# An antibody Fv against UPF0225 protein J5U18_05080

The target was UPF0225 protein J5U18_05080 from Sphingobacteriaceae, or possibly one domain of it.

Target sequence: MKQSCPCGLAESYENCCLRIHSDLKVATTAEKLMRARYTAFVVQNIDFLVHTYHPSTRGEQEPEAIAQWAAENKWVGLEIIHATANTVEFKAHFLDASMQAHTHHERSTFKEFEGCWYFVDGLLVS

Starting Fv: VH: QVQLVQSGAEVKKPGASVKVSCKGSGYTFIYRNIHWVRQAPGQRLEWIGEINPKTGKTKYNQKFKGRVTLTVDISASTAYMELSSLRSEDTAVYYCARLKYIGTYRFFDIWGQGTLVTVSS VL: DVVMTQSPLSLPVTPGEPASISCRSSQSLLRSNRRIRVNWYLQKPGQSPQLLIYGTSNRASGVPDRFSGSGSGTDFTLKISRVEAEDVGVYYCMQLRKGIATFGQGTKVEIK

Modelled complex:
Amino acid sequence: MKQSCPCGLAESYENCCLRIHSDLKVATTAEKLMRARYTAFVVQNIDFLVHTYHPSTRGEQEPEAIAQWAAENKWVGLEIIHATANTVEFKAHFLDASMQAHTHHERSTFKEFEGCWYFVDGLLVS
Amino acid sequence: QVQLVQSGAEVKKPGASVKVSCKGSGYTFIYRNIHWVRQAPGQRLEWIGEINPKTGKTKYNQKFKGRVTLTVDISASTAYMELSSLRSEDTAVYYCARLKYIGTYRFFDIWGQGTLVTVSS
Amino acid sequence: DVVMTQSPLSLPVTPGEPASISCRSSQSLLRSNRRIRVNWYLQKPGQSPQLLIYGTSNRASGVPDRFSGSGSGTDFTLKISRVEAEDVGVYYCMQLRKGIATFGQGTKVEIK
């Protein structure tokens, strides 16, 4: 059985987010970048997560912290609530280390830099 | 239950060293950094440093540079803080705290019960 | 080098009345697109600190809804809508940036 991309689109990972992981220019919208970042948490592609922070916020990141959050949880689904040209509101569903279900609800802001989309910051939606 | 349990109180003389332990349970130890914080009597909380249990990478408050060493024993799920060349002003309660991440948010969600270290002649 | 400044440092309160604690970060916002976020901790007498609010406004699990946090820029506020006797202790704001934790001076809340 061929699995669809973790990001929730019907295409396989190889024909979807992996292409973006291999070439950031393939993410032509903020939503495509956001989906690729979610999938990077699932597959633990930490380099992609770090390098897709906008330069204005990238220096505040700690790669080990990102890796710990990605590895600690089992990511089970992504739901896009609303997207604009430069924002994406989403729910990421996951199981913690004790197998308890949680939902991460965030409104993320994105900016273009040198022709590619980058993640700036995310605010929790309560 | 998620817990950080620290070693018991210590009484030391100036110039000695102390090693405080912090055992984590109820979670996967290598996935959360451990921070160390102290509180002298009547004073504010003061950050000492952090350690990544998976890699052993540390970061220290410059105030303690050269006197503090943070280590872990992964097999025992235990972090250690060793403070050397003790002075009377090092008398404080020493806490370990677990770092938690939610998205871009970072905070200490669980603290140990504290370890009183008394430095007196 | 971030400095966190709290006011007031001492806050005597009457049970049932509201209380408010302010916290200011010295971090510059020049050239930054990320908002500053603070965490709030309560240290009850004889106890270790406990998390109340993370990321400025998010209540930790088990924290009563009479506690709320807000703020923007460099200025942050913790509010207690109706103070109860169990709320006495020292309240700390904290900023964690690049792995370095910086605490405010603490605000001692006590019953009049």
């Amino acid at each position: 059985m061929k699995q669809s991309c973790p990001c929730g689109l019907a295409e396989s990972y190889e024909n979807c987010c992996l292409r973006i992981h291999s070439d950031l220019k393939v993410a032509t919208t903020a939503e495509k970048l956001m989906r690729a970042r979610y999938t990077a948490f699932v597959v633990q592609n930490i380099d992609f997560l770090v390098h897709t922070y906008h330069p204005s916020t990238r220096g505040e990141q700690e790669p080990e912290a990102i890796a710990q959050w990605a590895a600690e949880n089992k990511w089970v689904g992504l739901e896009i609530i609303h997207a604009t040209a430069n924002t994406v509101e989403f729910k990421a569903h996951f199981l913690d280390a004790s197998m308890q279900a949680h939902t991460h609800h965030e409104r993320s802001t994105f900016k273009e830099f040198e022709g590619c989309w980058y993640f700036v910051d995310g605010l929790l939606v309560s | 239950q998620v817990q950080l349990v620290q070693s018991g109180a210590e009484v030391k003389k100036p110039g000695a060293s102390v090693k405080v332990s912090c055992k984590g349970s109820g979670y996967t130890f290598i996935y959360r950094n451990i921070h160390w914080v102290r509180q002298a009597p009547g004073q504010r909380l003061e950050w000492i440093g952090e350690i990544n249990p998976k890699t052993g990478k540390t970061k220290y408050n410059q105030k303690f540079k050269g006197r503090v060493t943070l280590t872990v024993d992964i097999s025992a799920s235990t972090a250690y803080m060793e403070l050397s060349s003790l002075r009377s002003e090092d008398t404080a309660v020493y806490y370990c705290a677990r770092l938690k991440y939610i998205g871009t948010y970072r905070f200490f969600d669980i603290w140990g019960q504290g370890t009183l270290v008394t430095v007196s002649s | 080098d971030v400095v966190m400044t709290q006011s007031p440092l001492s806050l005597p309160v009457t049970p049932g009345e509201p209380a408010s604690i302010s916290c200011r970060s010295s971090q510059s916002l020049l050239r930054s697109n990320r908002r500053i976020r603070v965490n709030w901790y309560l240290q009850k007498p004889g106890q270790s600190p406990q998390l109340l609010i993370y990321g400025t406004s998010n209540r930790a699990s088990g924290v009563p809804d009479r506690f709320s946090g807000s703020g923007s820029g460099t200025d942050f506020t913790l509010k207690i809508s109706r103070v109860e006797a169990e709320d006495v202790g020292v309240y700390y704001c904290m900023q964690l940036r690049k792995g370095i934790a910086t605490f405010g001076q603490g605000t001692k809340v006590e019953i009049k």

The site had two parts: a largely helical stretch bearing W69 and the acidic E60, E62, E64 and E72, and a strand running from F119 to L124. Residues are numbered sequentially along each chain, not by an antibody convention. All structures and binding outcomes here were computed predictions, and none was measured.

## Round 1

Heavy-chain Y31L replaced a CDR-H1 tyrosine that lay against target A71 and E72. With this substitution, the binder was expected to bind about as tightly, and the starting design remained the baseline. Leucine kept only the contact with E72, which suggested that a smaller nonpolar side chain could cover this spot adequately.

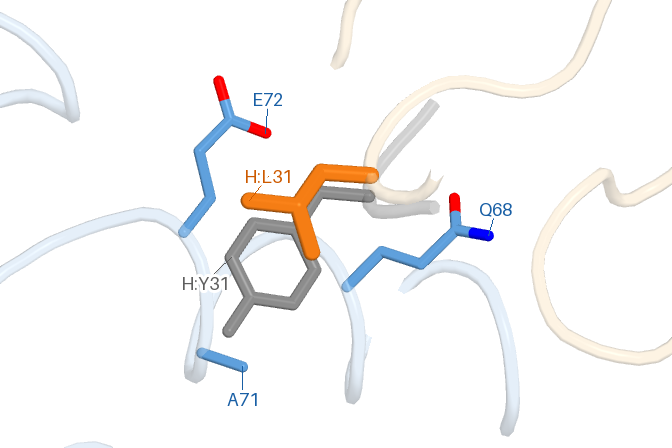
Heavy-chain Y31L, with the old side chain in gray, the new in orange, and target Q68, A71 and E72 in blue. In every panel, a dashed line is a polar contact in that particular model; some don't hold up in repeat predictions, and the text doesn't count them.

## Round 2

Light-chain R37P+K98R changed two loops. R37 had formed a salt bridge with target D121 and a hydrogen bond to the G122 backbone, while K98 had rested on target E60. Predicted binding deteriorated sharply, and the pair was dropped. The variant could not be placed on the target with confidence. Losing the arginine's bonds and constraining CDR-L1 with proline was a plausible cause, though neither substitution was tested alone.

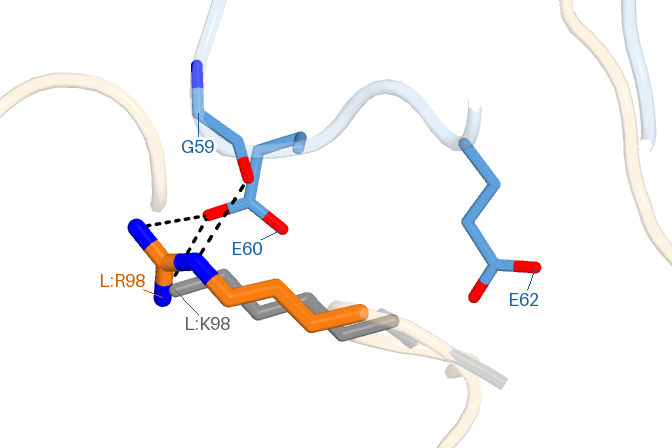
Light-chain K98R with target G59, E60 and E62.

## Round 3

Heavy-chain Y105F removed the hydroxyl from a CDR-H3 tyrosine that leaned on target L124 and hydrogen-bonded to its backbone. The variant's affinity was estimated to be far lower than that of the baseline, so tyrosine stayed. No reliable binding arrangement emerged. Since phenylalanine preserves the ring, the hydrogen bond was probably what mattered.

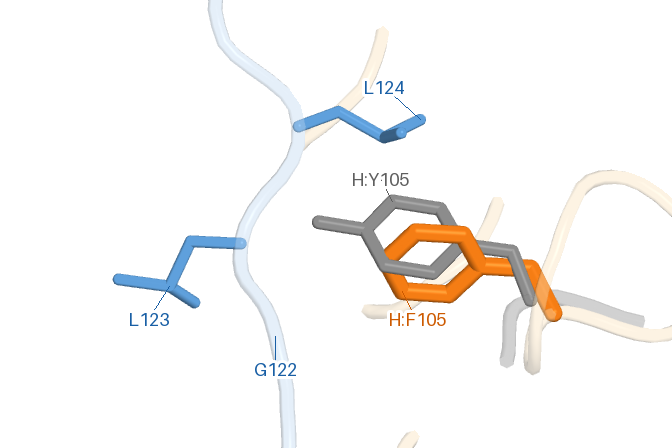
Heavy-chain Y105F with target G122, L123 and L124.

## Round 4

Heavy-chain G103S + light-chain N33R replaced a glycine that grazed target W69, H104 and E106, and an asparagine that hydrogen-bonded to target S56 and touched V120. The complex was predicted to form about as readily, leaving the baseline unchanged.

The serine met target W69 and hydrogen-bonded to E106. The arginine still touched target S56 but approached the likewise positive K111, and two polar contacts disappeared elsewhere. Gains and losses may have cancelled.

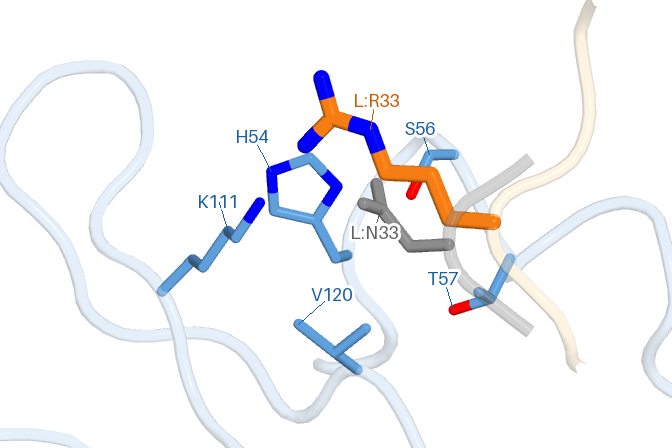
Light-chain N33R with target S56, K111 and V120.

## Round 5

Heavy-chain I102T + light-chain R31H replaced an isoleucine packed against target L124 and an arginine that brushed target S56. With both adopted, the target was expected to be held more tightly, and the variant became the baseline.

The threonine only skimmed target W69 and H104, and the histidine had no lasting partner. Heavy-chain Y101 gained contact with target I66, but two polar contacts were lost elsewhere. The contacts did not readily explain the improvement.

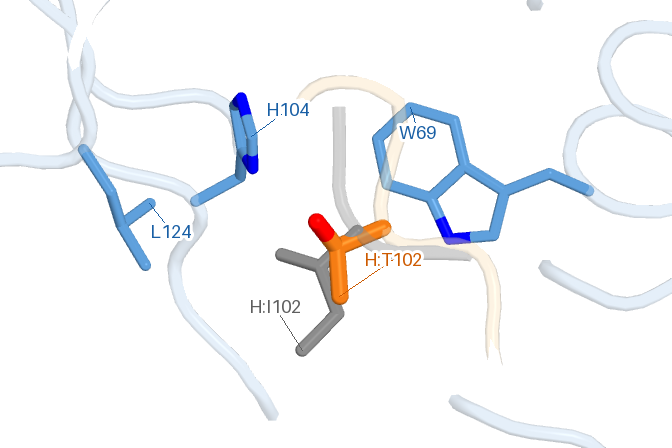
Heavy-chain I102T with target W69, H104 and L124.

## Round 6

Heavy-chain Y31F took the hydroxyl off the ring lying on target A71 and E72. With this substitution, the binder was expected to bind less tightly, and it was not kept. Phenylalanine preserved both contacts, but heavy-chain N52 lost a hydrogen bond to target E64, and light-chain Y54 parted from target L124. A small shift of the whole Fv may have been responsible.

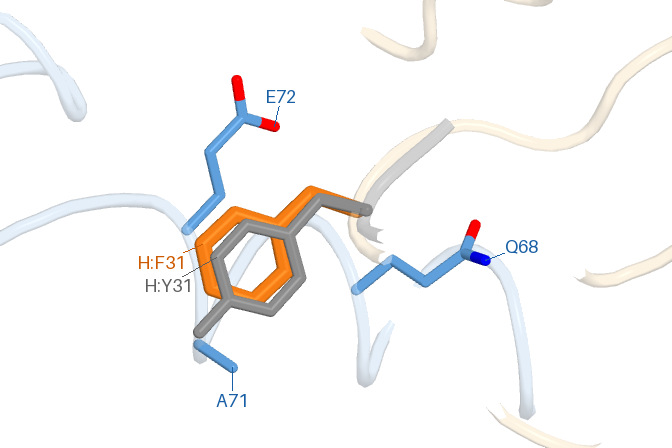
Heavy-chain Y31F with target Q68, A71 and E72.

## Round 7

Heavy-chain Y31K put a positive charge in place of the same tyrosine over target A71 and E72. Modelled binding deteriorated greatly, and the baseline stood. Lysine made only glancing contact and formed no salt bridge with E72. This position seemed to need packing more than a complementary charge.

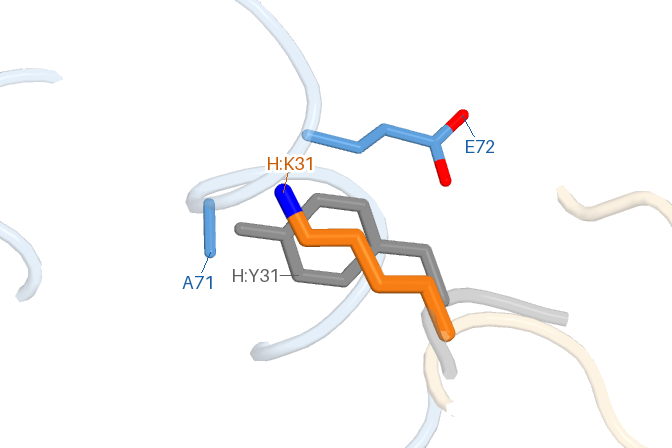
Heavy-chain Y31K with target A71 and E72.

## Round 8

Heavy-chain Y31F+T102I came with light-chain S32R+N33R. In the heavy chain, Y31 had covered target A71 and E72, and T102 had grazed target W69 and H104. In the light chain, S32 had brushed target S56, and N33 had hydrogen-bonded to target S56 and K111. Affinity was estimated to be far below that of the baseline, and the set was discarded.

The phenylalanine kept its packing, the isoleucine regained target L124, and light-chain R32 met target S56, but light-chain R33 found no steady partner. Y31F, already unfavorable alone, probably contributed, as may the loss of the asparagine's bonds.

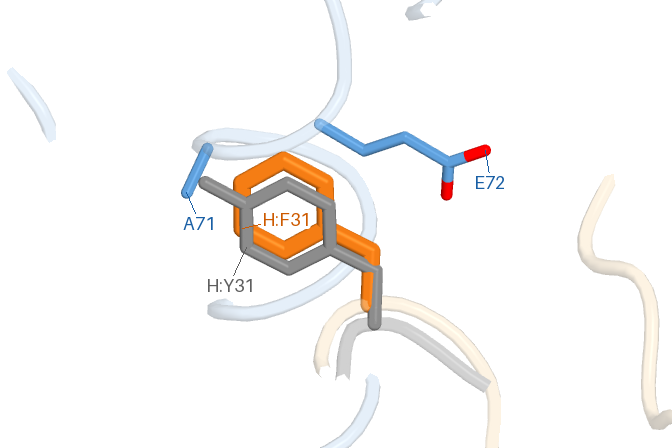
Heavy-chain Y31F with target A71 and E72.

## Round 9

Heavy-chain T55S+Y101I+R106K came with light-chain N33L. Heavy-chain T55 had lacked a steady contact, Y101 had lain against target A65, I66 and W69, and R106 had paired with target E62. Light-chain N33 had hydrogen-bonded to target S56 and K111. Upon these substitutions, the complex was predicted to form more readily, and all four entered the baseline.

The leucine exchanged hydrogen bonds for packing against target H54 and V120. The isoleucine retained target A65 and W69, including a backbone hydrogen bond to the latter, and the serine just reached target E64. The lysine kept the salt bridge to target E62, now joined by heavy-chain K59, although heavy-chain E50 also came near that acid. Heavy-chain T102 settled against target L124. A better nonpolar fit may have helped, but no single substitution could be credited.

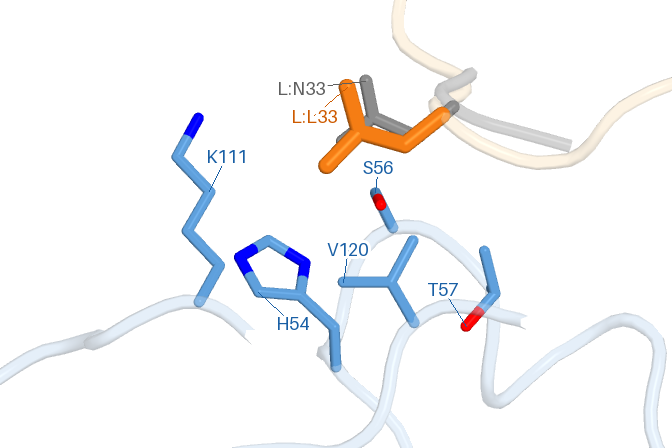
Light-chain N33L with target H54, S56, K111 and V120.

## Round 10

Light-chain R34G removed a CDR-L1 side chain that rested on target T57. Were it adopted, the target was expected to be held far more weakly, so arginine stayed. The prediction gave no dependable placement. One packing contact seemed too little to explain this, and glycine may also have loosened the loop.

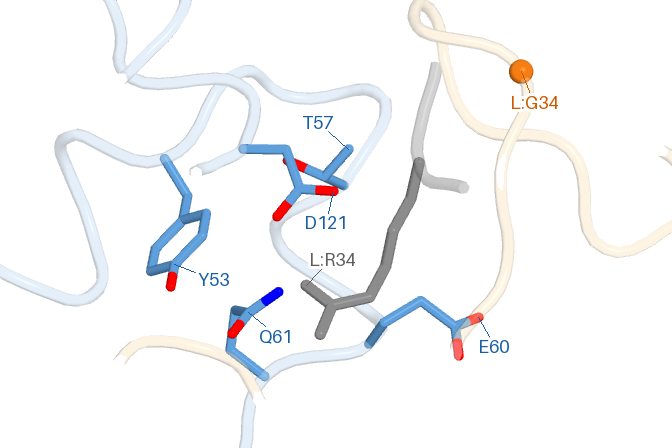
Light-chain R34G, laid onto the earlier design's pose, with target Y53, T57, E60, Q61 and D121.

## Round 11

Heavy-chain E50N+K59R+T102W+T104W addressed both parts of the site. E50 had sat near the like charge of target E62, with which K59 paired. T102 had touched target L124, while T104 had touched target F119 and hydrogen-bonded to D121 and the G122 backbone. With these substitutions, the binder was expected to bind much less tightly, and none was kept.

Heavy-chain W102 reached target W69, F94 and H102, and W104 covered target E106, F119 and G122. However, the threonine's hydrogen bonds vanished, as did both salt bridges to target E62 and the backbone bond from heavy-chain I101 to target W69. The bulky rings may have displaced CDR-H3.

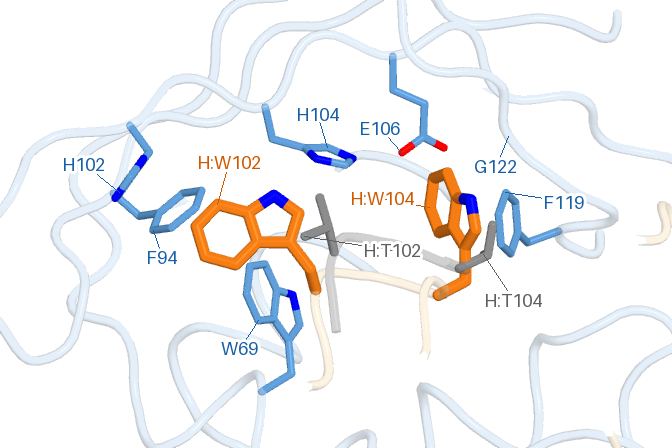
Heavy-chain T102W+T104W with target W69, F94, H102, E106 and F119.

## Round 12

Heavy-chain I101Y+T102I+K106R and light-chain L33N restored four starting residues. Heavy-chain I101 had contacted target A65 and W69, T102 target L124, and K106 target E62. Light-chain L33 had lain on target H54 and V120. Computed binding deteriorated, and the baseline was retained.

The tyrosine and isoleucine kept those contacts, and the asparagine recovered its hydrogen bonds, but the arginine scarcely reached target E62. That lost salt bridge may have mattered, although light-chain R34 gained one with target E60.

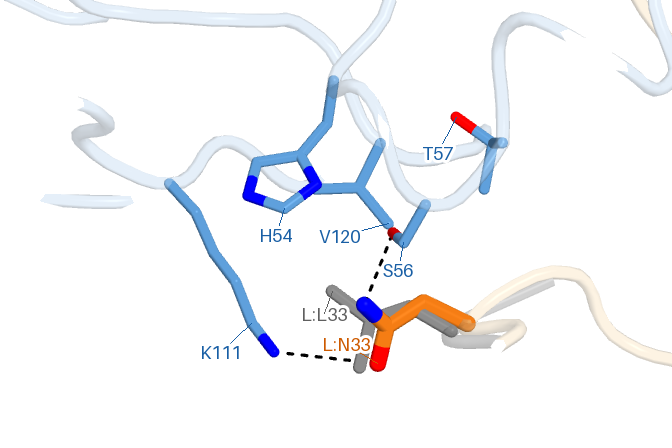
Light-chain L33N with target H54, S56, K111 and V120.

## Round 13

Heavy-chain R32L+K57R+Y105M came with light-chain R97K. Heavy-chain R32 had formed a salt bridge with target E72, K57 had grazed target E64, and Y105 had held target L124. Light-chain R97 had paired with target E60. Affinity was estimated to be far lower than that of the baseline, and the variant was set aside.

No trustworthy complex was obtained. Methionine, like phenylalanine in round 3, could not supply the tyrosine's hydroxyl, and removing the charge opposite target E72 may have added to the cost.

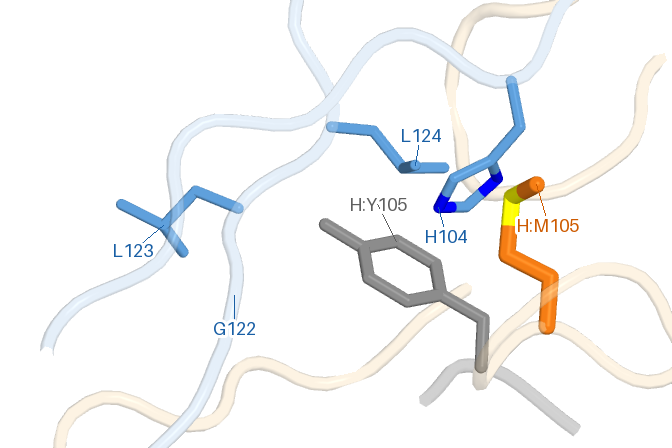
Heavy-chain Y105M with target H104, G122, L123 and L124.

## Round 14

Heavy-chain L99E placed an acid at a CDR-H3 position that had no steady target contact. Upon this substitution, the complex was predicted to form far less readily, and the baseline stood. The Fv's position on the target became uncertain. Repulsion from the target's glutamate-rich stretch was a likely reason.

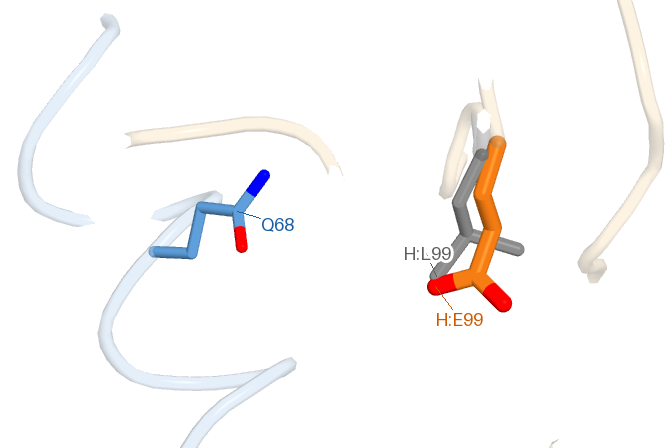
Heavy-chain L99E with target Q68.

## Round 15

Heavy-chain L99R placed a base at the same position, where leucine had no lasting partner on the target. With it adopted, the target was expected to be held more tightly, and the variant became the baseline. Arginine formed a salt bridge with target E62 and a hydrogen bond to Q68. Its reach and positive charge apparently suited the acidic surroundings that had disfavored glutamate.

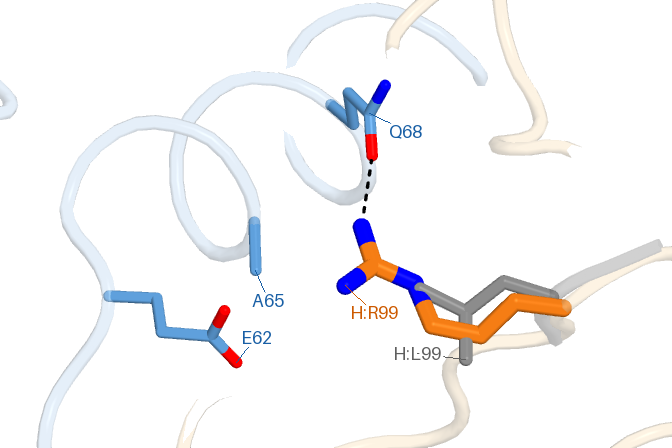
Heavy-chain L99R with target E62, A65 and Q68.

## Round 16

Heavy-chain I101Y replaced the isoleucine lying against target A65 and W69. With this substitution, the binder was expected to bind less tightly, so isoleucine stayed.

Tyrosine kept those contacts and added target I66, but its neighbors changed partners. Heavy-chain T102 left target L124 for a backbone bond to H104, and heavy-chain T104 left target F119 and D121 for E106. The larger ring seemed to draw the loop away from the target's F119 to L124 strand.

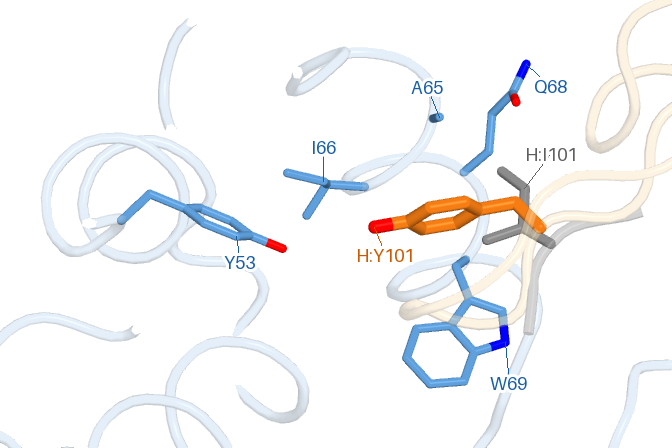
Heavy-chain I101Y with target A65, I66 and W69.

## Round 17

Heavy-chain R99Q replaced the arginine bonded to target E62 and Q68 with a shorter, neutral side chain. Predicted binding deteriorated, and arginine was retained. Glutamine made no stable contact, supporting the inference that polarity alone was insufficient without charge or reach.

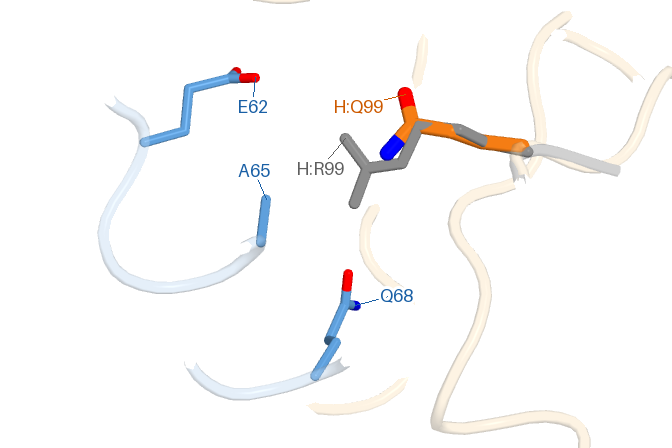
Heavy-chain R99Q with target E62, A65 and Q68.

## The final design and the target's preferences

The best design was that of round 15, predicted to bind far better than the start and with a confidently modelled interface. It carried heavy-chain T55S+L99R+Y101I+I102T+R106K and light-chain R31H+N33L.

Final Fv: VH: QVQLVQSGAEVKKPGASVKVSCKGSGYTFIYRNIHWVRQAPGQRLEWIGEINPKSGKTKYNQKFKGRVTLTVDISASTAYMELSSLRSEDTAVYYCARRKITGTYKFFDIWGQGTLVTVSS VL: DVVMTQSPLSLPVTPGEPASISCRSSQSLLHSLRRIRVNWYLQKPGQSPQLLIYGTSNRASGVPDRFSGSGSGTDFTLKISRVEAEDVGVYYCMQLRKGIATFGQGTKVEIK

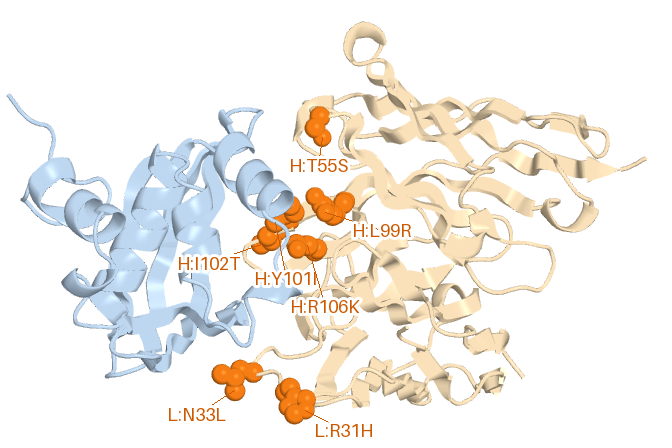
The final complex, with the target pale blue, the binder pale orange, and side chains differing from the start as orange spheres.

The predictions favored positive side chains placed where they could reach the target's acids: heavy-chain R99 and K106 at E62, heavy-chain R32 at E72, light-chain R97 at E60, and light-chain R37 at D121. The evidence was clearest at heavy-chain position 99, where arginine outperformed leucine, glutamine and glutamate.

Along the target strand, they favored hydroxyl groups able to bond to the backbone: heavy-chain Y105 at L124 and, less directly tested, heavy-chain T104 at G122. For packing, they preferred isoleucine to tyrosine at heavy-chain 101, against target A65 and W69, and accepted tyrosine or leucine at heavy-chain 31. Heavy-chain T102 and light-chain L33 rested on target L124 and V120, respectively, but were never tested alone.

The predictions disfavored an acid at heavy-chain 99, lysine or phenylalanine at heavy-chain 31, loss of the heavy-chain Y105 hydroxyl, and glycine at light-chain 34. Combinations containing proline at light-chain 37 or tryptophans at heavy-chain 102 and 104 also fared poorly. Added bulk in CDR-H3 was not favored when it came at the expense of the loop's hydrogen bonds to the strand.